# Design review: a minibinder for a bacterial Activator of Hsp90 ATPase homologue

The target is a bacterial Activator of Hsp90 ATPase homologue 1/2-like C-terminal domain-containing protein.

Target sequence: MSAPTSPPPAQVTVSVSVLGSPDKAWHAFTDPGSIVEWNFASPDWCCPSAKNELREGGAFCYRMEARDGSFGFDFEGVFLELSFPTRIRYALGPDREVTVQFLQQGSTTLVSQSFIPESTHTLEQQKAGWQSILESYKKHVETAAAPRPSVH

Starting binder sequence: MSSGRRFSRREIRRIIRSFRREAPRYVRIFLSGYGVYGYHKPFSDEEILRSLLRHHLRKNGVRNEDQIEEVVDEYEDALIDRFRDVMEEGMR

This is the structural model for those sequences.
Amino acid sequence: MSAPTSPPPAQVTVSVSVLGSPDKAWHAFTDPGSIVEWNFASPDWCCPSAKNELREGGAFCYRMEARDGSFGFDFEGVFLELSFPTRIRYALGPDREVTVQFLQQGSTTLVSQSFIPESTHTLEQQKAGWQSILESYKKHVETAAAPRPSVH
Amino acid sequence: MSSGRRFSRREIRRIIRSFRREAPRYVRIFLSGYGVYGYHKPFSDEEILRSLLRHHLRKNGVRNEDQIEEVVDEYEDALIDRFRDVMEEGMR
Repeated sequence: MSAPTSPPPAQVTVSVSVLGSPDKAWHAFTDPGSIVEWNFASPDWCCPSAKNELREGGAFCYRMEARDGSFGFDFEGVFLELSFPTRIRYALGPDREVTVQFLQQGSTTLVSQSFIPESTHTLEQQKAGWQSILESYKKHVETAAAPRPSVH
Repeated sequence: MSSGRRFSRREIRRIIRSFRREAPRYVRIFLSGYGVYGYHKPFSDEEILRSLLRHHLRKNGVRNEDQIEEVVDEYEDALIDRFRDVMEEGMR
């Protein structure tokens, strides 16, 4: 039996299907005005501000706060790839890259995030948290963009 | 410069007792946001405890910032062991 090699950590993917085009999904995902509306996994938290240098090598910083005022921190990273409107890669710190993909499926866009999980929390906890954020994003996109009567 | 009256020793002890009762709720809220993002910015249990205790003092009407820091400094050692247990329980 050969010595164990360190296999690459398995990637995890979470996804949602949102009404609209990849362009719309991309804008809602990257626009600071939108991000402050959806970027939290729990109703006990909020995102009071968001800043994006939306370019390759640009930094982002989203302020996360508990709504009761008990705690807060900055969620920070760097954009690695910005291929409008289909693909984003970003880094959250050492050894944590995330790939976001926007795949058109007729009148909807499949938005997926793929990442290598952190060892501090269980895989199930990480998946559930990331999925909850994407569900908040979906709700925002579909609620904020609800059409006025008969725009067609 | 202080912007609020100082609370009595008895008033502070009552607030600290209520903090012990509320700590599981504060920890649940903390972990629901912080733990979700797969944390890469470490805070020690002491830093978390001190932040939550400051919040609790302010929530209970303590406005004198010098007194808040005195109380946080005074009570950290008395609270930290149980607080670590509450943190461990919340991570399960």

Every structure and outcome here is a computed prediction, with no binding measurement behind it.

## Round 1: Ile29Ser, Phe30Gln and Val36Tyr

With these edits in helix 1, the target is predicted to be engaged far worse than by the parent sequence. Ser29 keeps the backbone hydrogen bond to target Trp45 but loses isoleucine's contact with target Asp44. Gln30 replaces an aromatic ring with a polar group against target Phe71, and Tyr36 adds bulk that reaches target Trp130. Lost nonpolar contact or crowding could each be responsible.

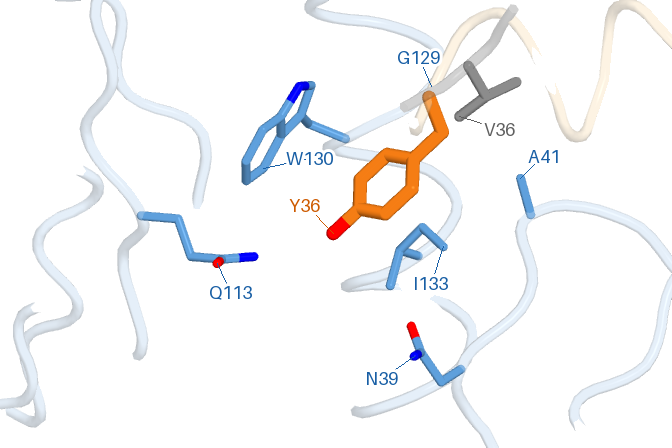
Val36Tyr near target Gly129, Trp130 and Ile133, with the old side chain gray, the new one orange and target residues blue. The close-ups each come from a single predicted structure, whose polar contacts are dashed; only those that persist from model to model count as bonds in the text.

## Round 2: Ile29Leu and Ile48Ala

Carrying this pair, the binder is predicted to underperform the parent sequence by a wide margin. Leu29 extends its contacts from target Asp44 to Trp45 and Ala66, while Ala48, in helix 2, gives up a faint contact with target Phe71. Binder His55 also loses its hydrogen bond to the target Asp68 backbone. The smaller residue 48 may weaken support between the binder's helices, though neither edit is isolated.

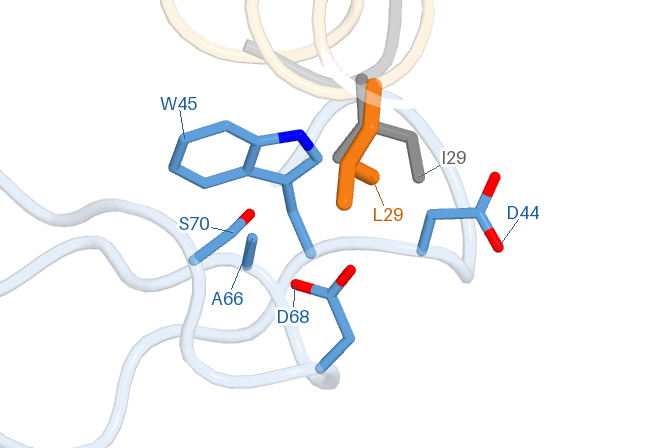
Ile29Leu beside target Asp44, Trp45 and Ala66.

## Round 3: Phe43Trp and Leu52Tyr

These edits produce much looser predicted binding than the parent sequence. Trp43, in the loop between helices 1 and 2, still meets target Phe71 and Phe73, and Tyr52 still rests against target Ser70. The larger rings find no new partners, and the hydrogen bond from binder His55 to target Asp68 disappears, suggesting that the bulk disturbs the fit.

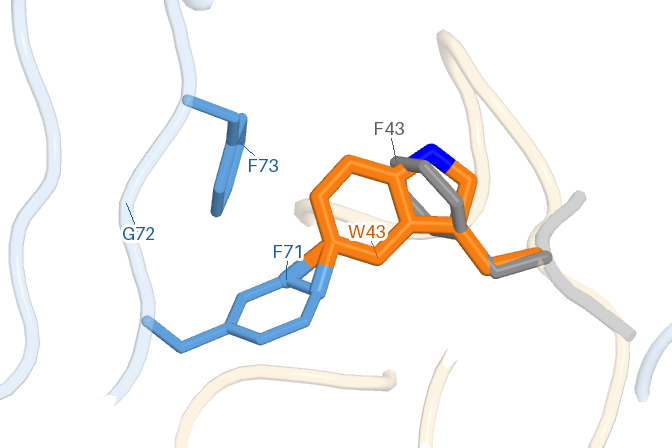
Phe43Trp near target Phe71 and Phe73, with the old binder superimposed on the new pose.

## Round 4: Arg25Lys and Gly33Ser

Following these helix 1 edits, the modelled complex is far less stable. Lysine keeps the positive charge but not arginine's salt bridge to target Asp68, perhaps because it is shorter and lacks the broad guanidinium group. Ser33 presses against target Trp45, which glycine only grazes. Either the lost bridge or the added side chain could be costly.

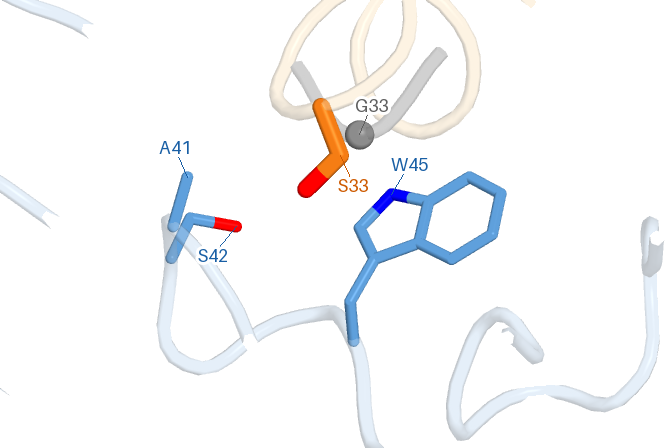
Gly33Ser near target Ala41, Ser42 and Trp45.

## Round 5: Gly35Leu, Gly38Gln and His40Ser

With these edits in place, the target is predicted to be engaged better than by the parent sequence, and all three carry forward. Leu35, late in helix 1, firms up a marginal contact with target His121. In the following loop, Gln38 trades glycine's backbone bond to target Arg96 for hydrogen bonds to target Glu118 and His121. Ser40 settles against target Phe75 and Leu92, where histidine only brushes Leu92 and Arg96.

Together these contacts plausibly outweigh the hydrogen bonds lost from binder Ser32 to target Trp45 and from binder His55 to target Asp68.

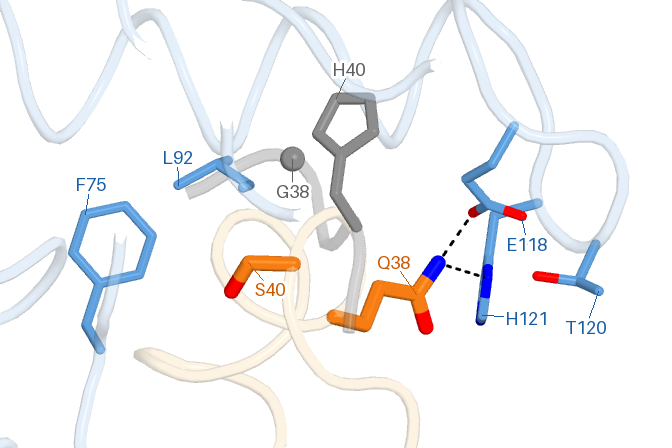
His40Ser and Gly38Gln among target Phe75, Leu92, Glu118 and His121, with the old binder superimposed on the new pose.

## Round 6: Tyr37Phe

With Tyr37Phe, the binder is predicted to perform like the parent sequence, so tyrosine stays. Removing the hydroxyl ends the hydrogen bonding to target Asn39, but the ring remains among target Met64, Phe73, Phe75 and Ile133. Filling this hydrophobic pocket appears to matter more than the polar contact.

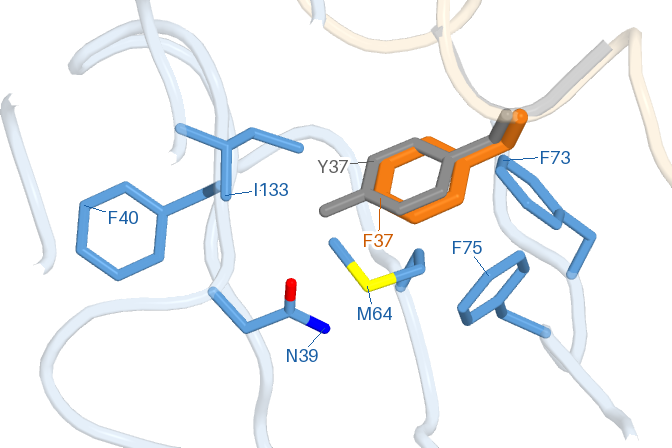
Tyr37Phe among target Asn39, Met64, Phe73, Phe75 and Ile133.

## Round 7: Gly33Trp and Tyr37Lys

This pair produces much looser predicted binding than the parent sequence. Lys37 retains only target Phe73 among tyrosine's partners, while Trp33 reaches target Trp45, Met64, Phe73 and Phe75. Binder Tyr34 shifts from target Phe73 to His121. A ring arriving from position 33 apparently cannot make up for the original one, and a charged lysine is a poor match for this nonpolar site.

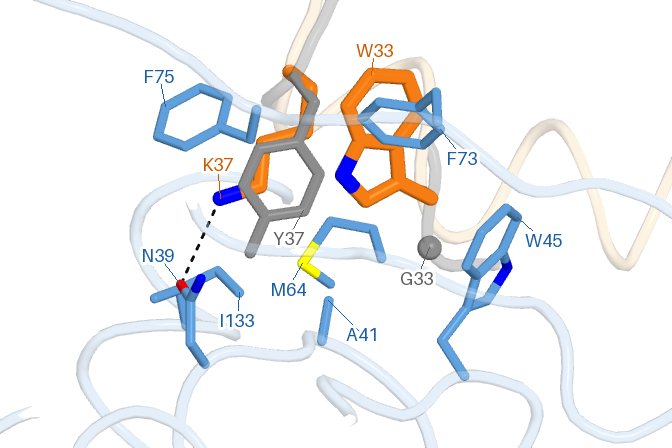
Tyr37Lys and Gly33Trp near target Trp45, Met64, Phe73 and Phe75.

## Round 8: Ser32Ile and Gly33Phe

Following these edits, the predicted complex is far less stable. Ile32 exchanges a hydrogen bond to target Ser42 for contact with target Ala41, Gly129 and Ser132. Phe33 reaches target Phe40, Ala41, Trp45, Met64 and Ile133. Meanwhile, binder Tyr34, Leu52 and His55 lose target Phe73, Ser70 and Gly69, respectively.

The added bulk seems to displace the binder. Serine, tryptophan and phenylalanine at position 33 all accompany large losses, although always alongside another edit.

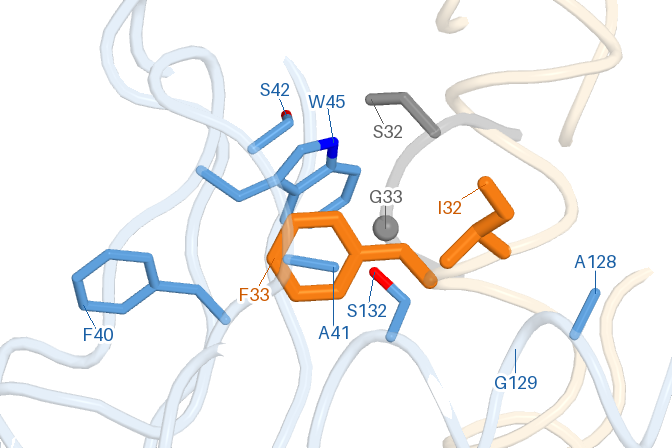
Gly33Phe and Ser32Ile near target Phe40, Ala41, Trp45 and Gly129.

## Round 9: Tyr39Pro

With Tyr39Pro in the loop, the target is predicted to be engaged about as well as by the parent sequence, which is retained. Tyrosine touches target Leu92, Arg96 and Glu118 and hydrogen bonds with Arg96 and Ile116. Proline gives these up and lies against target Phe73, while binder Ser32 regains its bond to target Trp45. The two arrangements seem to balance.

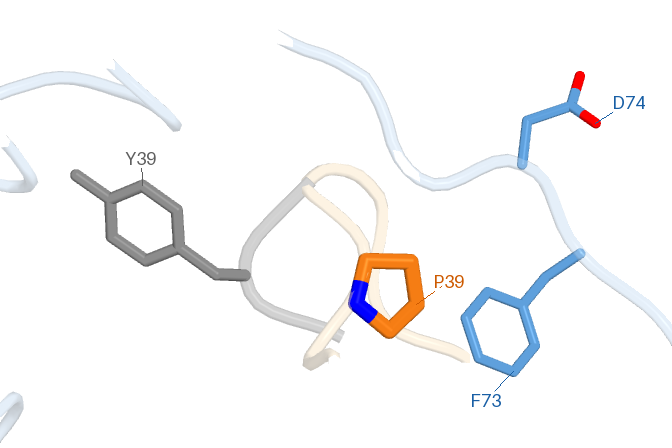
Tyr39Pro near target Phe73 and Asp74, with the old binder superimposed on the new pose.

## Round 10: Tyr39Pro and Ser51Thr

Given both edits, the binder is predicted to outperform the parent sequence, and both carry forward. Pro39 again meets target Phe73, and binder Tyr37 gains a hydrogen bond to the target Phe40 backbone. Thr51, in helix 2, contacts target Phe71 as serine does, but its extra methyl group may fit the ring better. Since proline alone is neutral, threonine makes the difference, at least with Pro39 present.

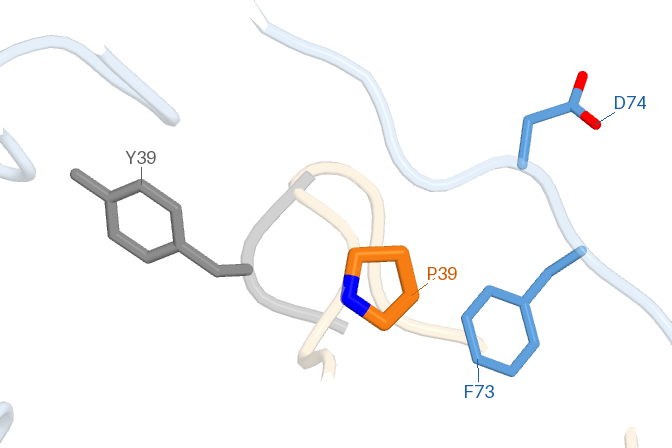
Tyr39Pro beside target Phe73 and Asp74, with the old binder superimposed on the new pose.

## Round 11: Phe43Trp

On its own, Phe43Trp produces looser predicted binding than the parent sequence. Phenylalanine touches both target Phe71 and Phe73, whereas tryptophan keeps only Phe71, and binder Tyr37 loses contact with target Phe40. Together with round 3, this suggests that the larger indole fits this aromatic patch less well.

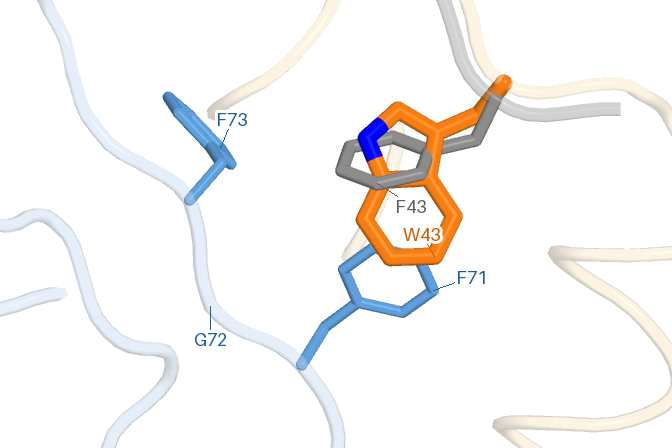
Phe43Trp beside target Phe71, Gly72 and Phe73.

## Round 12: Ile29Arg

Following Ile29Arg, the modelled complex is less stable. Arginine keeps the backbone bond to target Trp45 and forms salt bridges with target Asp44 and Asp68, but binder Arg25 loses its own bridge to Asp68. The arginines may compete for that carboxylate, leaving too little gain to repay the loss of isoleucine's nonpolar contact.

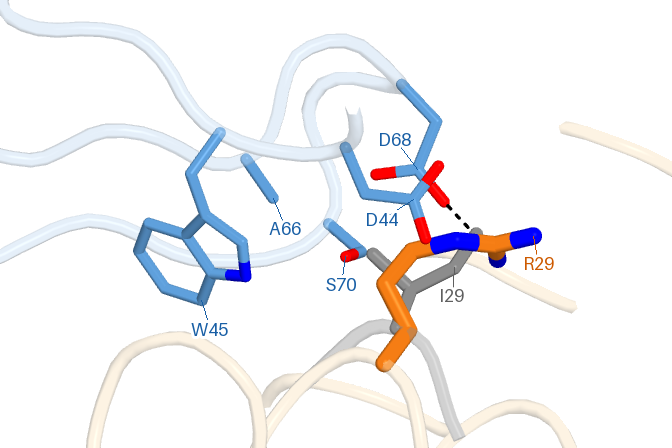
Ile29Arg near target Asp44, Trp45 and Asp68.

## Round 13: Tyr26Phe, Leu35Pro and Leu52Gln

With these edits in place, predicted engagement of the target matches the parent sequence, and none is kept. Phe26 moves closer to target Ser70, and Pro35 preserves the contact with target His121. Gln52 only skims target Ser70, where leucine contacts both Ser70 and Phe71. These positions may be tolerant, or gains and losses may cancel.

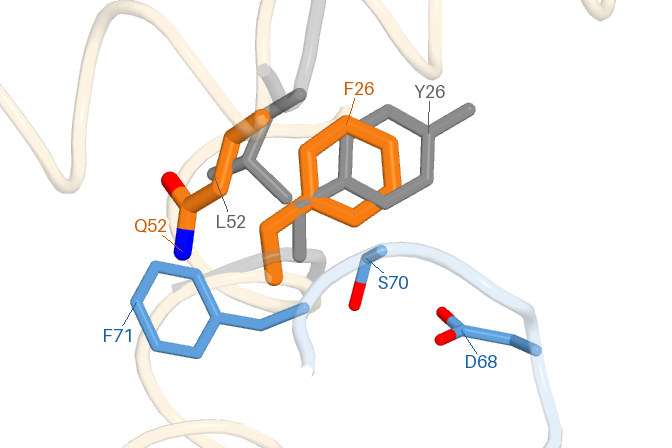
Tyr26Phe and Leu52Gln near target Asp68, Ser70 and Phe71.

## Round 14: Pro42Glu

With Pro42Glu, the binder is predicted to outperform the parent sequence, and the edit carries forward. Neither residue makes a lasting target contact from this loop position. Elsewhere, binder Val36 gains a backbone hydrogen bond to target Trp130 but leaves Ile133, binder Leu35 leaves target His121, and binder Ser32 loses its bond to target Ser42. The contacts do not clearly explain the gain; removing proline may let the loop relax.

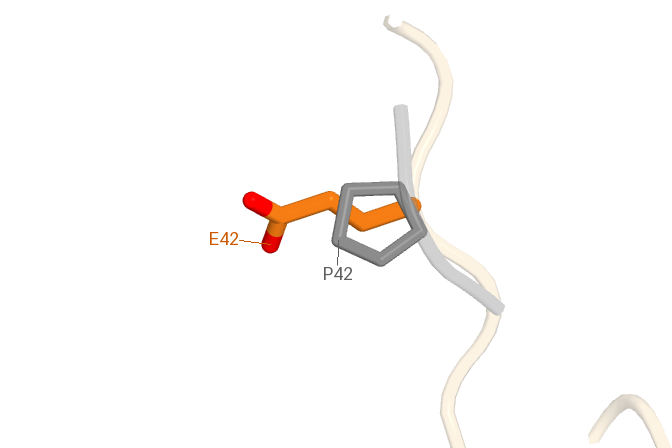
Pro42Glu, with no target residue close enough to be drawn.

## Round 15: Phe30Tyr, Ser32Pro and Leu35Phe

These edits produce far looser predicted binding than the parent sequence, and the binder cannot be placed reliably, so its new contacts are unknown. In the parent sequence, Phe30 meets target Phe71, Ser32 hydrogen bonds to target Trp45, and Leu35 grazes target Thr122, Gln125 and Gln126. Proline cannot donate that bond and may distort helix 1, but either larger side chain could also contribute.

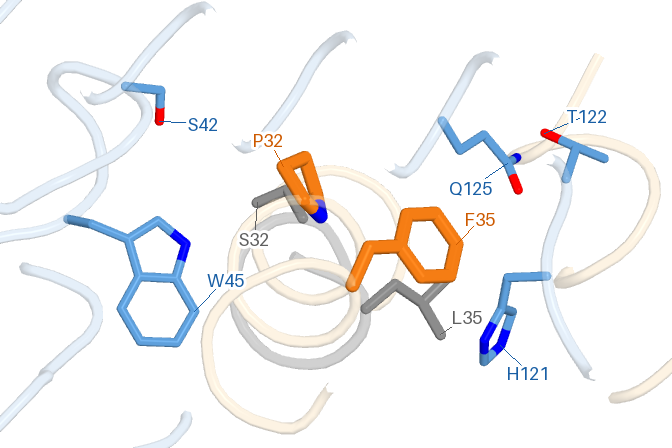
Leu35Phe and Ser32Pro near target Ser42, Trp45, His121 and Gln125.

## Round 16: Ser40His and Ile48Ala

Following these edits, the predicted complex is far less stable, and neither is kept. His40 hydrogen bonds to target Arg96 and touches Glu118, improving on serine's faint contacts. Ala48, however, loses target Phe71, while binder Phe43 and Leu52 lose target Phe73 and Ser70. Ile48Ala also accompanies the large loss in round 2, which makes it a suspect without isolating it.

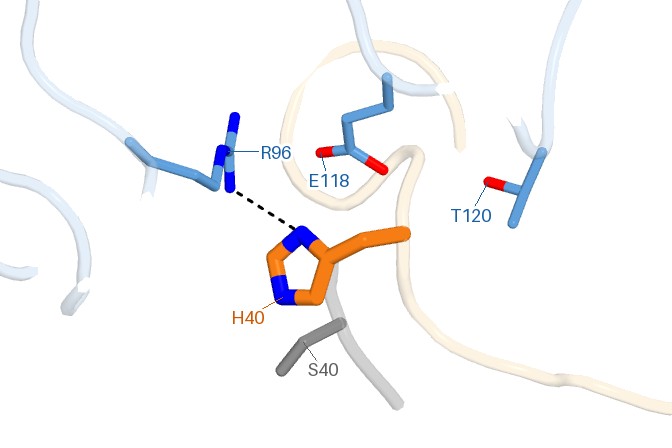
Ser40His near target Arg96, Glu118 and Thr120, with the old binder superimposed on the new pose.

## The best design

The round 14 design is the best overall, combining Gly35Leu, Gly38Gln, Tyr39Pro, His40Ser, Pro42Glu and Ser51Thr. It is predicted to bind far better than the starting binder, with a confidently modelled interface.

Final binder sequence: MSSGRRFSRREIRRIIRSFRREAPRYVRIFLSGYLVYQPSKEFSDEEILRTLLRHHLRKNGVRNEDQIEEVVDEYEDALIDRFRDVMEEGMR

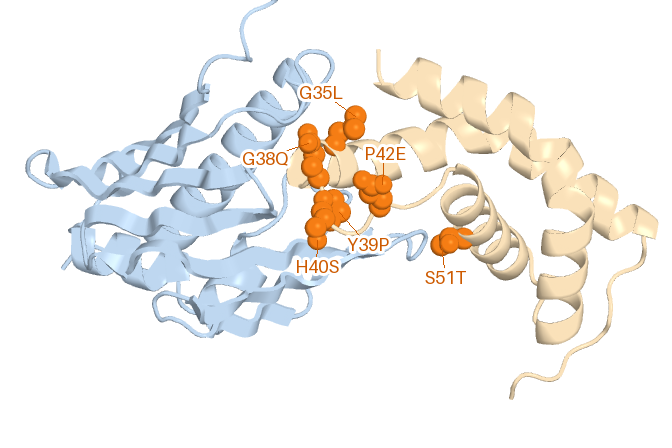
The whole final complex, with the target pale blue, the binder pale orange and side chains that differ from the start as orange spheres.

## What this target wants from a binder

The predictions favor an aromatic ring at binder position 37, tyrosine or phenylalanine, in the pocket formed by target Met64, Phe73, Phe75 and Ile133. They also favor nonpolar cover for target Phe71, supplied by binder Phe30, Phe43, Ile48 and Thr51, with Phe43 and Pro39 meeting target Phe73.

Along helix 1, the favored design keeps Arg25 paired with target Asp68, Ile29 against target Asp44, Ser32 bonded to target Trp45, and a compact Val36 beside target Gly129. In the loop, it uses a polar Gln38, which ends up bonded to target Arg96, Thr122 and Gln126, a small Ser40, and glutamate rather than proline at 42.

Tryptophan at 43 and arginine at 29 are each disfavored on their own. Replacing Gly33, shrinking Ile48, or placing lysine at 25 or 37 or proline at 32 also looks risky, though that evidence comes from combined edits. New local contacts often fail to improve predicted binding when established ones are lost elsewhere.